Interviewer: The target is a glutaredoxin domain-containing protein from a eukaryote, and the sequence may be one domain of it. Glutaredoxins are small enzymes that use glutathione to reduce disulfide bonds.
Target sequence: MGLLASRPSGSAMDIESTISENDMVVFATSTCPFCAQAISRLQQEGFEPKVIYLDGATRSVLASKTGQTSVPQVFVKSQFIGGCNDGGLGGTLPLLANGTIKEMMES
The binder is a minibinder of 81 residues.
Starting binder: SYAELFERLNLEEAREVRRELMEERREQMERIRRYREARRRAGDFEDDPDFERIVREWERNNERNMEALERRMRRLRRQQQ

The predicted pose of the binder on its target:
Amino acid sequence: MGLLASRPSGSAMDIESTISENDMVVFATSTCPFCAQAISRLQQEGFEPKVIYLDGATRSVLASKTGQTSVPQVFVKSQFIGGCNDGGLGGTLPLLANGTIKEMMES
Amino acid sequence: SYAELFERLNLEEAREVRRELMEERREQMERIRRYREARRRAGDFEDDPDFERIVREWERNNERNMEALERRMRRLRRQQQ
Repeated sequence: MGLLASRPSGSAMDIESTISENDMVVFATSTCPFCAQAISRLQQEGFEPKVIYLDGATRSVLASKTGQTSVPQVFVKSQFIGGCNDGGLGGTLPLLANGTIKEMMES
Repeated sequence: SYAELFERLNLEEAREVRRELMEERREQMERIRRYREARRRAGDFEDDPDFERIVREWERNNERNMEALERRMRRLRRQQQ
């Protein structure tokens, strides 16, 4: 990610705390249309995800945790559900379409 | 937008950011092509209007960012004269 990823973003972020403290988290970059698609679709379904914009260090930590380097990386109820269309439990859009995310949020 | 970031760059940094923006755009364009192709293979022959709106906004933002960066680079080159 070079200079774009390394620019100051404020205070350091604790990935584990963010995941445990929020029911729905999207780790994203501002230059990724699939991040926008996932966020928009979750909002259309009535959810309000906590969106975290990654820097290079936190992106590396997250990739070690999930095995995925691409964004978005989405967590629901502290479980990695994948990216926009794949990964994890199957990805945000498929898991919205089949009702899994709604079931997770209601449990 | 990155416009405020670009105003703090020297010329070497601006050249690097330009390379990064172009590389990121290429990577995301390839993901967009694969997504459109996957939809067609699944029988979805109509465009996804929400996705296409997001792509247009993303393309417009890319253009704005590149224009701002090029303006900054032109100013920096004049300062070298």
Both the complexes and the verdicts on binding are computed, from predicted structures and the scores of their interfaces; nothing here is measured. Where on the target does the binder sit?

Designer: On a patch with three parts. One is the target's loose N-terminal stretch, Met1 to Leu4. The second is the loop and helix start around Thr31, Cys32, Pro33 and Phe34. The third is the helix face carrying Ala36, Gln37, Ser40 and Gln44. The binder's helix 2 runs along the first two, with Glu20 at the N-terminal stretch, Glu24 at Thr31, and Arg31 and Ile32 at Phe34. Its helix 3 covers the last part with Asp50, Phe51 and Ile54.

Interviewer: The first design has one swap, E20K, in the middle of helix 2. How does it do?

Designer: It is predicted to bind worse, so the starting design stays the running best. Glu20 packs on the target's Gly2 and Leu3, and its side chain hydrogen-bonds to the backbone of Leu3 and Leu4. Lys20 has no steady contact with the target, and the pose shifts. A likely reason is the reversed charge, since lysine cannot accept hydrogen bonds as glutamate does.

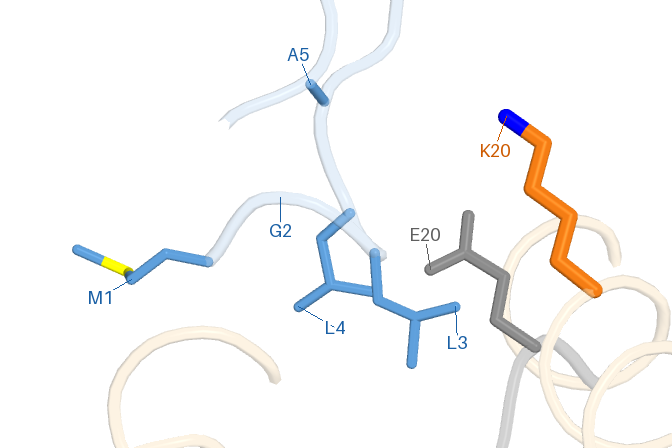
Close-up of E20K, with the old side chain in gray, the new one in orange, and the target's Met1, Gly2, Leu3, Leu4 and Ala5 in blue. The close-ups each come from a single predicted structure, whose polar contacts are dashed; the discussion ignores those that don't recur across predictions.

Interviewer: Next come two swaps together, I32Y on helix 2 and F51Y on helix 3. What is the verdict?

Designer: The pair is expected to hurt badly, and neither is kept. Ile32 packs on the target's Pro33 and Phe34, and Phe51 on Phe34 and Gln37. With both tyrosines, the model no longer settles on a trustworthy pose, so the new contacts cannot be read. Perhaps the added bulk and polar hydroxyls suit this greasy spot poorly, but the design doesn't show which swap does the damage.

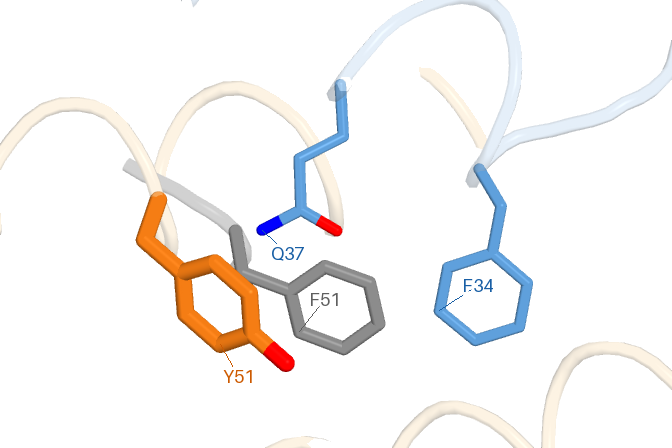
Close-up of F51Y, with the target's Phe34 and Gln37.

Interviewer: Now three at once: Y2L on helix 1, and L21V and Q28N on helix 2. What happens?

Designer: This design is predicted to bind better, and all three swaps carry forward into the new running best. The contacts do not explain it. Tyr2 packs on the target's Leu4 and Thr31, while Leu2 only grazes them. Val21 still packs on Leu4, as Leu21 does. Asn28 keeps Pro33 but gives up Cys32, and Glu24 keeps its hydrogen bond to Thr31 but no longer packs there. The gain belongs to the trio, not to any one member.

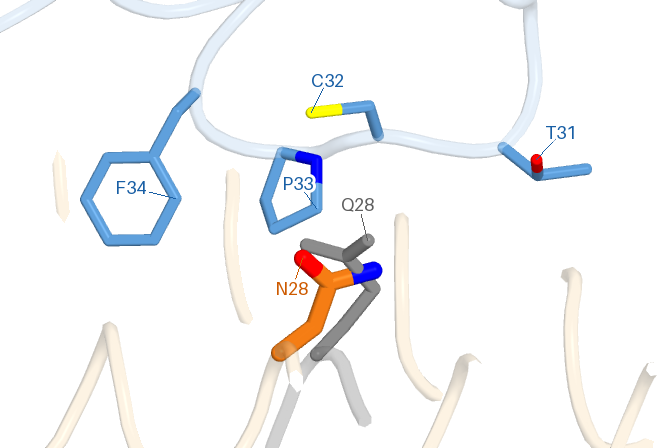
Close-up of Q28N, with the target's Thr31, Cys32, Pro33 and Phe34.

Interviewer: On that background, D50Q on helix 3 trades a charged side chain for a neutral one. Does it matter?

Designer: It is computed to be unfavorable, and Asp50 stays. Asp50 hydrogen-bonds to the target's Gln44; Gln50 holds that bond and adds one to Ser40. The extra bond brings no predicted gain, and the contacts don't say why. Losing the negative charge may be part of it.

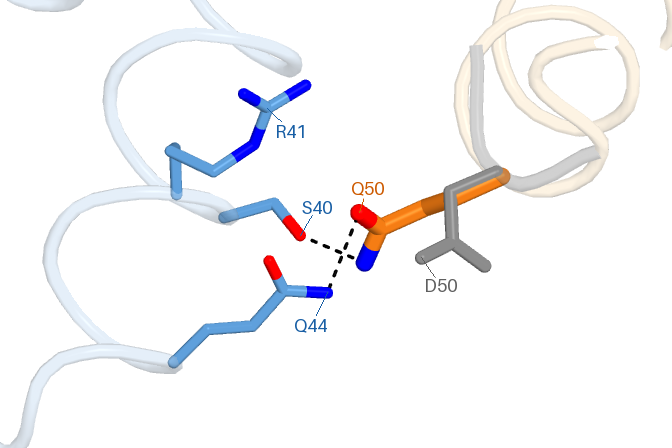
Close-up of D50Q, with the target's Ser40, Arg41 and Gln44.

Interviewer: Another trio: L2V on helix 1, and V17S and R31H on helix 2. How does it fare?

Designer: Far worse, by prediction, so none of the three is kept. Leu2 has little to lose, but Val17 packs on the target's Leu3 and Leu4, and Arg31 packs on Phe34 while its side chain hydrogen-bonds to the backbone of Val71. The new complex has no dependable pose. Serine is smaller and more polar than valine, and histidine is shorter than arginine, so either could plausibly cost contact, but the blame can't be divided.

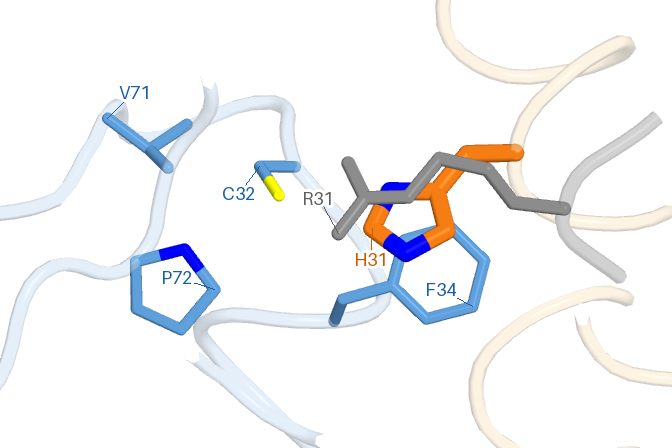
Close-up of R31H, with the target's Cys32, Phe34, Val71 and Pro72.

Interviewer: Then L9N in a loop, E13K on helix 2 and I54V on helix 3, all together?

Designer: This design is expected to hurt a great deal, and the running best is unchanged. Leu9 is only a marginal neighbor of the target's Leu3, and Glu13 packs on that same leucine. Ile54 is more deeply involved, touching Pro33, Ala36 and Gln37. The model is too unsure of the new pose to show what replaces these contacts. Valine's smaller side chain may fill the Ile54 site less well, though this trio can't prove it.

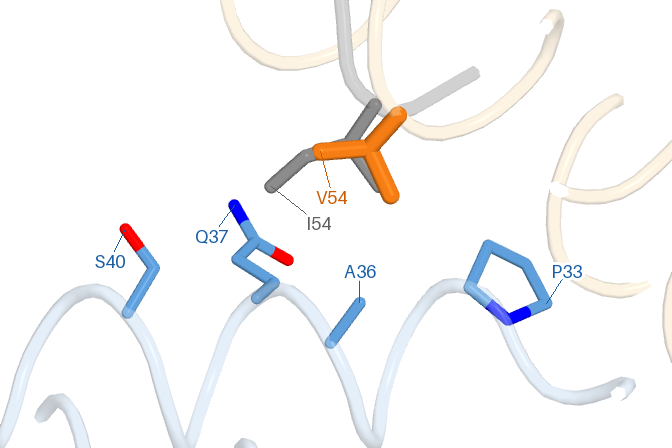
Close-up of I54V, with the target's Pro33, Ala36, Gln37 and Ser40.

Interviewer: What about position 54 by itself, with I54L?

Designer: It is predicted to bind far worse, and Ile54 stays. Leu54 still packs on the target's Ala36 and Gln37 but loses Pro33, and nearby Asp50 loses its hydrogen bond to Gln44. Leucine is as greasy and as large as isoleucine, so the likely issue is its different branching.

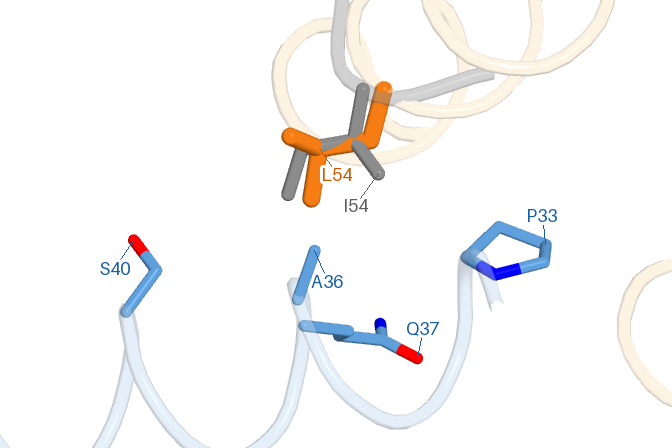
Close-up of I54L, with the target's Pro33, Ala36, Gln37 and Ser40.

Interviewer: Two acids go next, E24V on helix 2 and D48L in the loop before helix 3. What does the prediction say?

Designer: The pair is computed to be strongly unfavorable and is dropped. Glu24 hydrogen-bonds to the target's Thr31, while Asp48 has only a glancing contact with Gln37. No reliable pose comes back. Valine's side chain cannot hydrogen-bond, which may explain part of the loss, but D48L comes with it and can't be cleared.

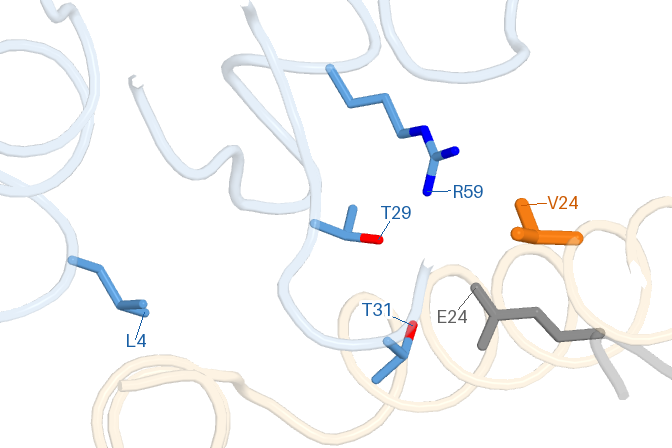
Close-up of E24V, with the target's Leu4, Thr29, Thr31 and Arg59.

Interviewer: Position 24 again, alone this time: E24D. Where does that land?

Designer: It is predicted to bind better, so Asp24 joins the running best. The hydrogen bond to the target's Thr31 is there before and after. Aspartate keeps the negative charge on a shorter side chain, which perhaps holds the same bond with less slack.

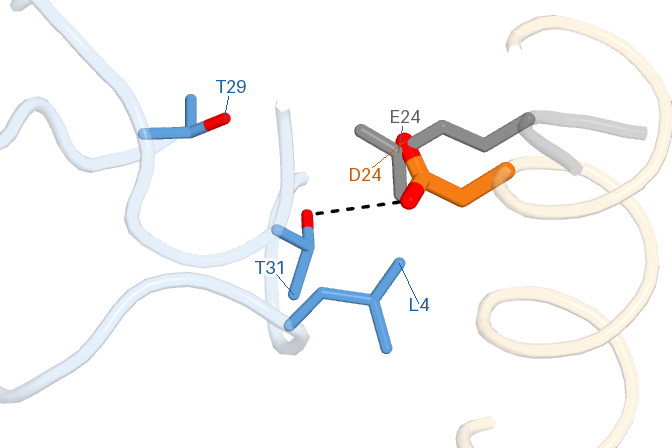
Close-up of E24D, with the target's Leu4, Thr29 and Thr31.

Interviewer: R31K on helix 2 keeps the positive charge, and I54V on helix 3 comes with it. What is the result?

Designer: The design is expected to hurt severely, and both original residues stay. Arg31 packs on the target's Phe34 and bonds to the backbone of Val71; Ile54 covers Pro33, Ala36 and Gln37. The predicted pose is not one to trust. Lysine matches arginine's charge but offers fewer hydrogen bonds, and valine is smaller than isoleucine, so either swap could contribute.

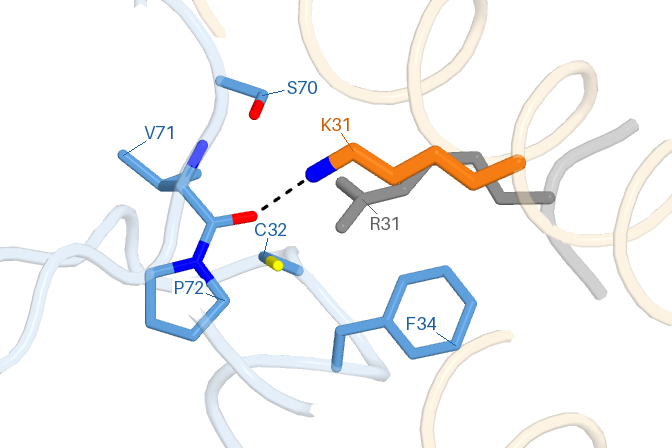
Close-up of R31K, with the target's Cys32, Phe34, Ser70, Val71 and Pro72.

Interviewer: The next trio is R8T on helix 1, D24E on helix 2 and I54V on helix 3. How does it compare with the running best?

Designer: It is predicted to bind far worse, and nothing carries over. Arg8 sits near the target's Arg7, a like charge that threonine would remove, yet no rescue shows. D24E only restores a residue from an earlier running best, so it seems an unlikely cause of so large a drop. I54V is the more natural suspect, again for its smaller size, but the pose is too uncertain to settle it.

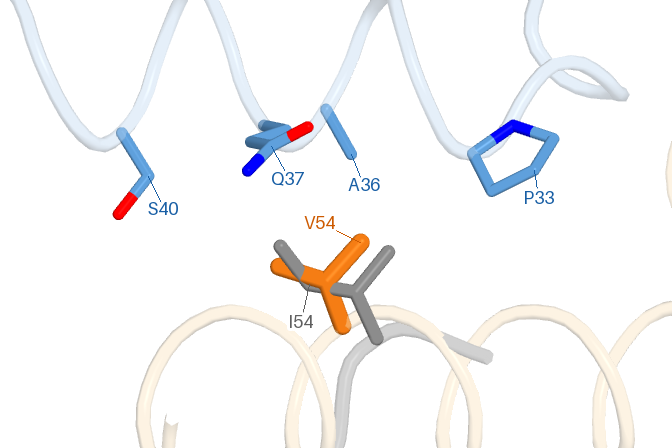
Close-up of I54V, with the target's Pro33, Ala36, Gln37 and Ser40.

Interviewer: V21L on helix 2 puts leucine back, and N62H sits on helix 3. What do the two do together?

Designer: They are computed to be favorable, and both enter the running best. Residue 21 packs on the target's Leu4 as either valine or leucine, and residue 62 has no steady target contact as either asparagine or histidine. The contacts therefore don't explain the gain, and it can't be assigned to one swap.

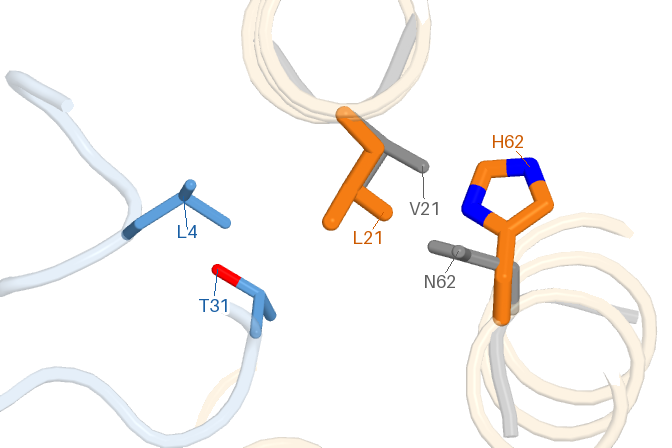
Close-up of V21L and N62H, with the target's Leu4 and Thr31.

Interviewer: With those in place, I54L is tried alone again. Same question: what does it do?

Designer: It is predicted to bind worse, though the drop is not as large as on the earlier background. Ile54 stays. The changes match the earlier ones: Leu54 loses the target's Pro33, and Asp50 loses its bond to Gln44. Side-chain shape remains the likely reason; the contacts don't show why the penalty is milder.

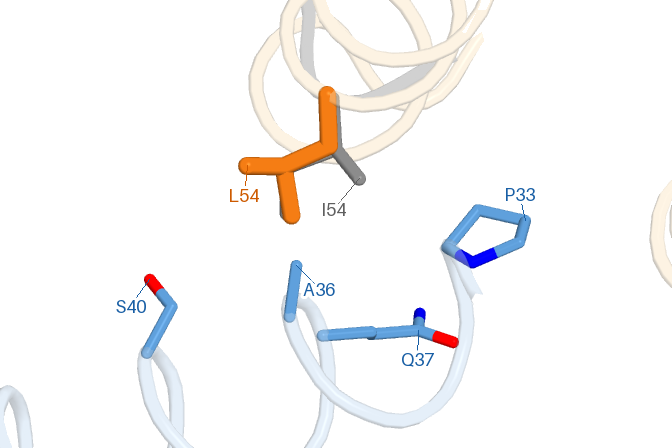
Close-up of I54L on the updated background, with the target's Pro33, Ala36, Gln37 and Ser40.

Interviewer: And D50Q, also alone on this background?

Designer: It makes next to no predicted difference, so Asp50 stays. Gln50 again bonds to the target's Ser40 as well as Gln44. The contacts are those of the earlier attempt, so they don't explain why the cost has faded.

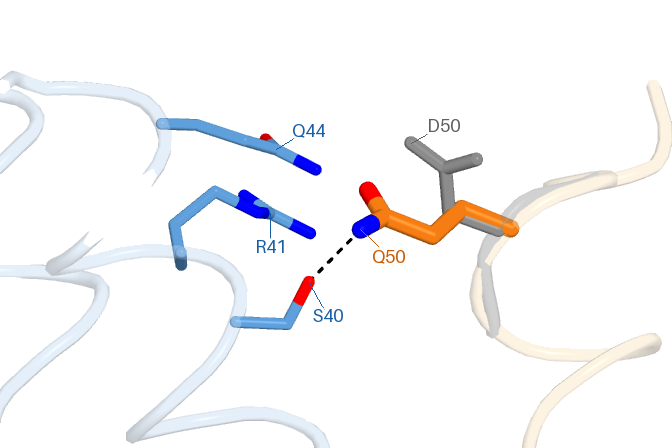
Close-up of D50Q on the updated background, with the target's Ser40, Arg41 and Gln44.

Interviewer: L5A on helix 1 is paired with R72Q, far along helix 3. What comes of that?

Designer: Predicted binding is about level, and neither swap is adopted. Leu5 packs on the target's Leu4, and the smaller Ala5 has no steady contact. Glu13, Glu16 and Val17 also lose their packing on Leu3, while residue 72 touches nothing steadily in either form. Why losing so much contact costs so little is not clear from the model.

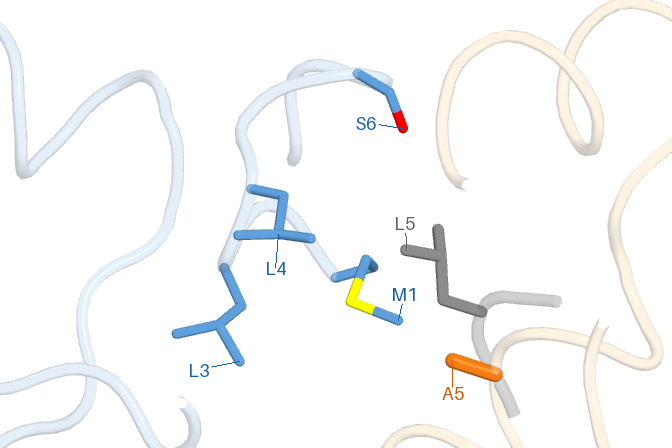
Close-up of L5A, with the target's Met1, Leu3, Leu4 and Ser6.

Interviewer: Now L5A with D50Q?

Designer: The pair is expected neither to help nor to hurt noticeably, and the running best stands. Ala5 merely grazes the target's Arg7 instead of packing on Leu4, and Glu13 lets go of Leu3. Gln50 bonds to both Ser40 and Gln44. Again, the added bond brings no visible advantage.

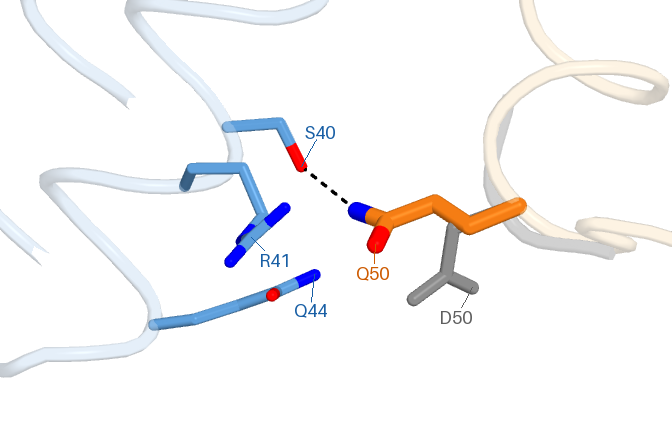
Close-up of D50Q, made together with L5A, with the target's Ser40, Arg41 and Gln44.

Interviewer: And D50Q with F6M on helix 1 and L69I on helix 3?

Designer: That trio is predicted to bind worse, and none of it is kept. Residues 6 and 69 have no steady target contact before or after, and Gln50 makes its usual two bonds. Meanwhile Leu5 loses the target's Leu4 and Glu13 loses Leu3. Changes inside the binder may disturb helix 1, but the trio leaves that open.

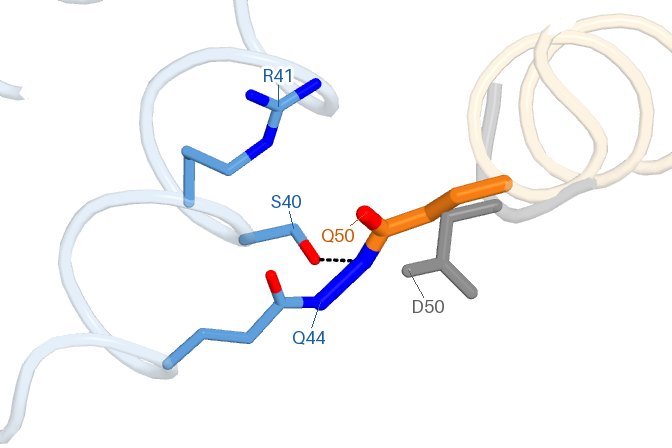
Close-up of D50Q, made together with F6M and L69I, with the target's Ser40, Arg41 and Gln44.

Interviewer: That is the last design. Which one stands as the overall best?

Designer: The one with V21L and N62H. Against the start it carries Y2L, E24D, Q28N and N62H, with Leu21 back in place, and it is predicted to bind far better.
Final binder: SLAELFERLNLEEAREVRRELMEDRRENMERIRRYREARRRAGDFEDDPDFERIVREWERNHERNMEALERRMRRLRRQQQ

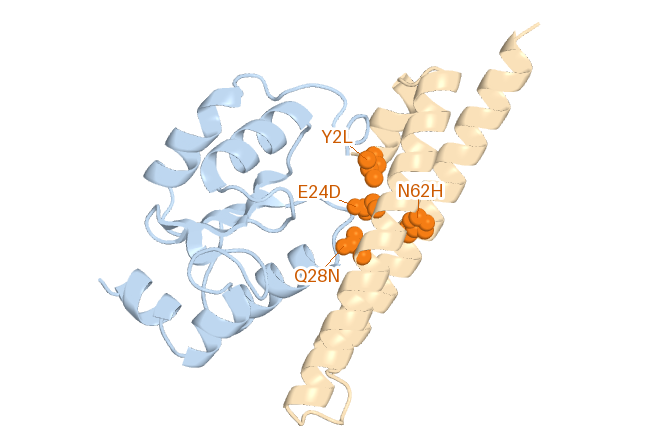
The whole final complex, with the target in pale blue, the binder in pale orange, and the side chains that differ from the start as orange spheres.

Interviewer: So what does this target want from a binder?

Designer: The predictions favor an acid at position 20, reaching the backbone of the target's N-terminal stretch; lysine there is unfavorable on its own. At 24 they favor a short acid bonded to Thr31, with aspartate ahead of glutamate. Position 54 wants isoleucine against Pro33, Ala36 and Gln37: leucine alone is worse on two backgrounds, and valine appears only in designs that fail badly.

The advice is softer elsewhere. Keeping Arg31 by Phe34 and Val71, and greasy Ile32 and Phe51 around Phe34, is the safer choice, though their replacements were only tested alongside other swaps. Asp50 is worth keeping, but glutamine ranges from worse to neutral, so an extra hydrogen bond is no promise of better binding. Position 5 seems tolerant, since alanine costs little in two pairs. Asn28, Leu2 and His62 arrive in groups, so their separate worth is unknown.

What to avoid is a reversed charge at 20, and reshaping the side chain at 54.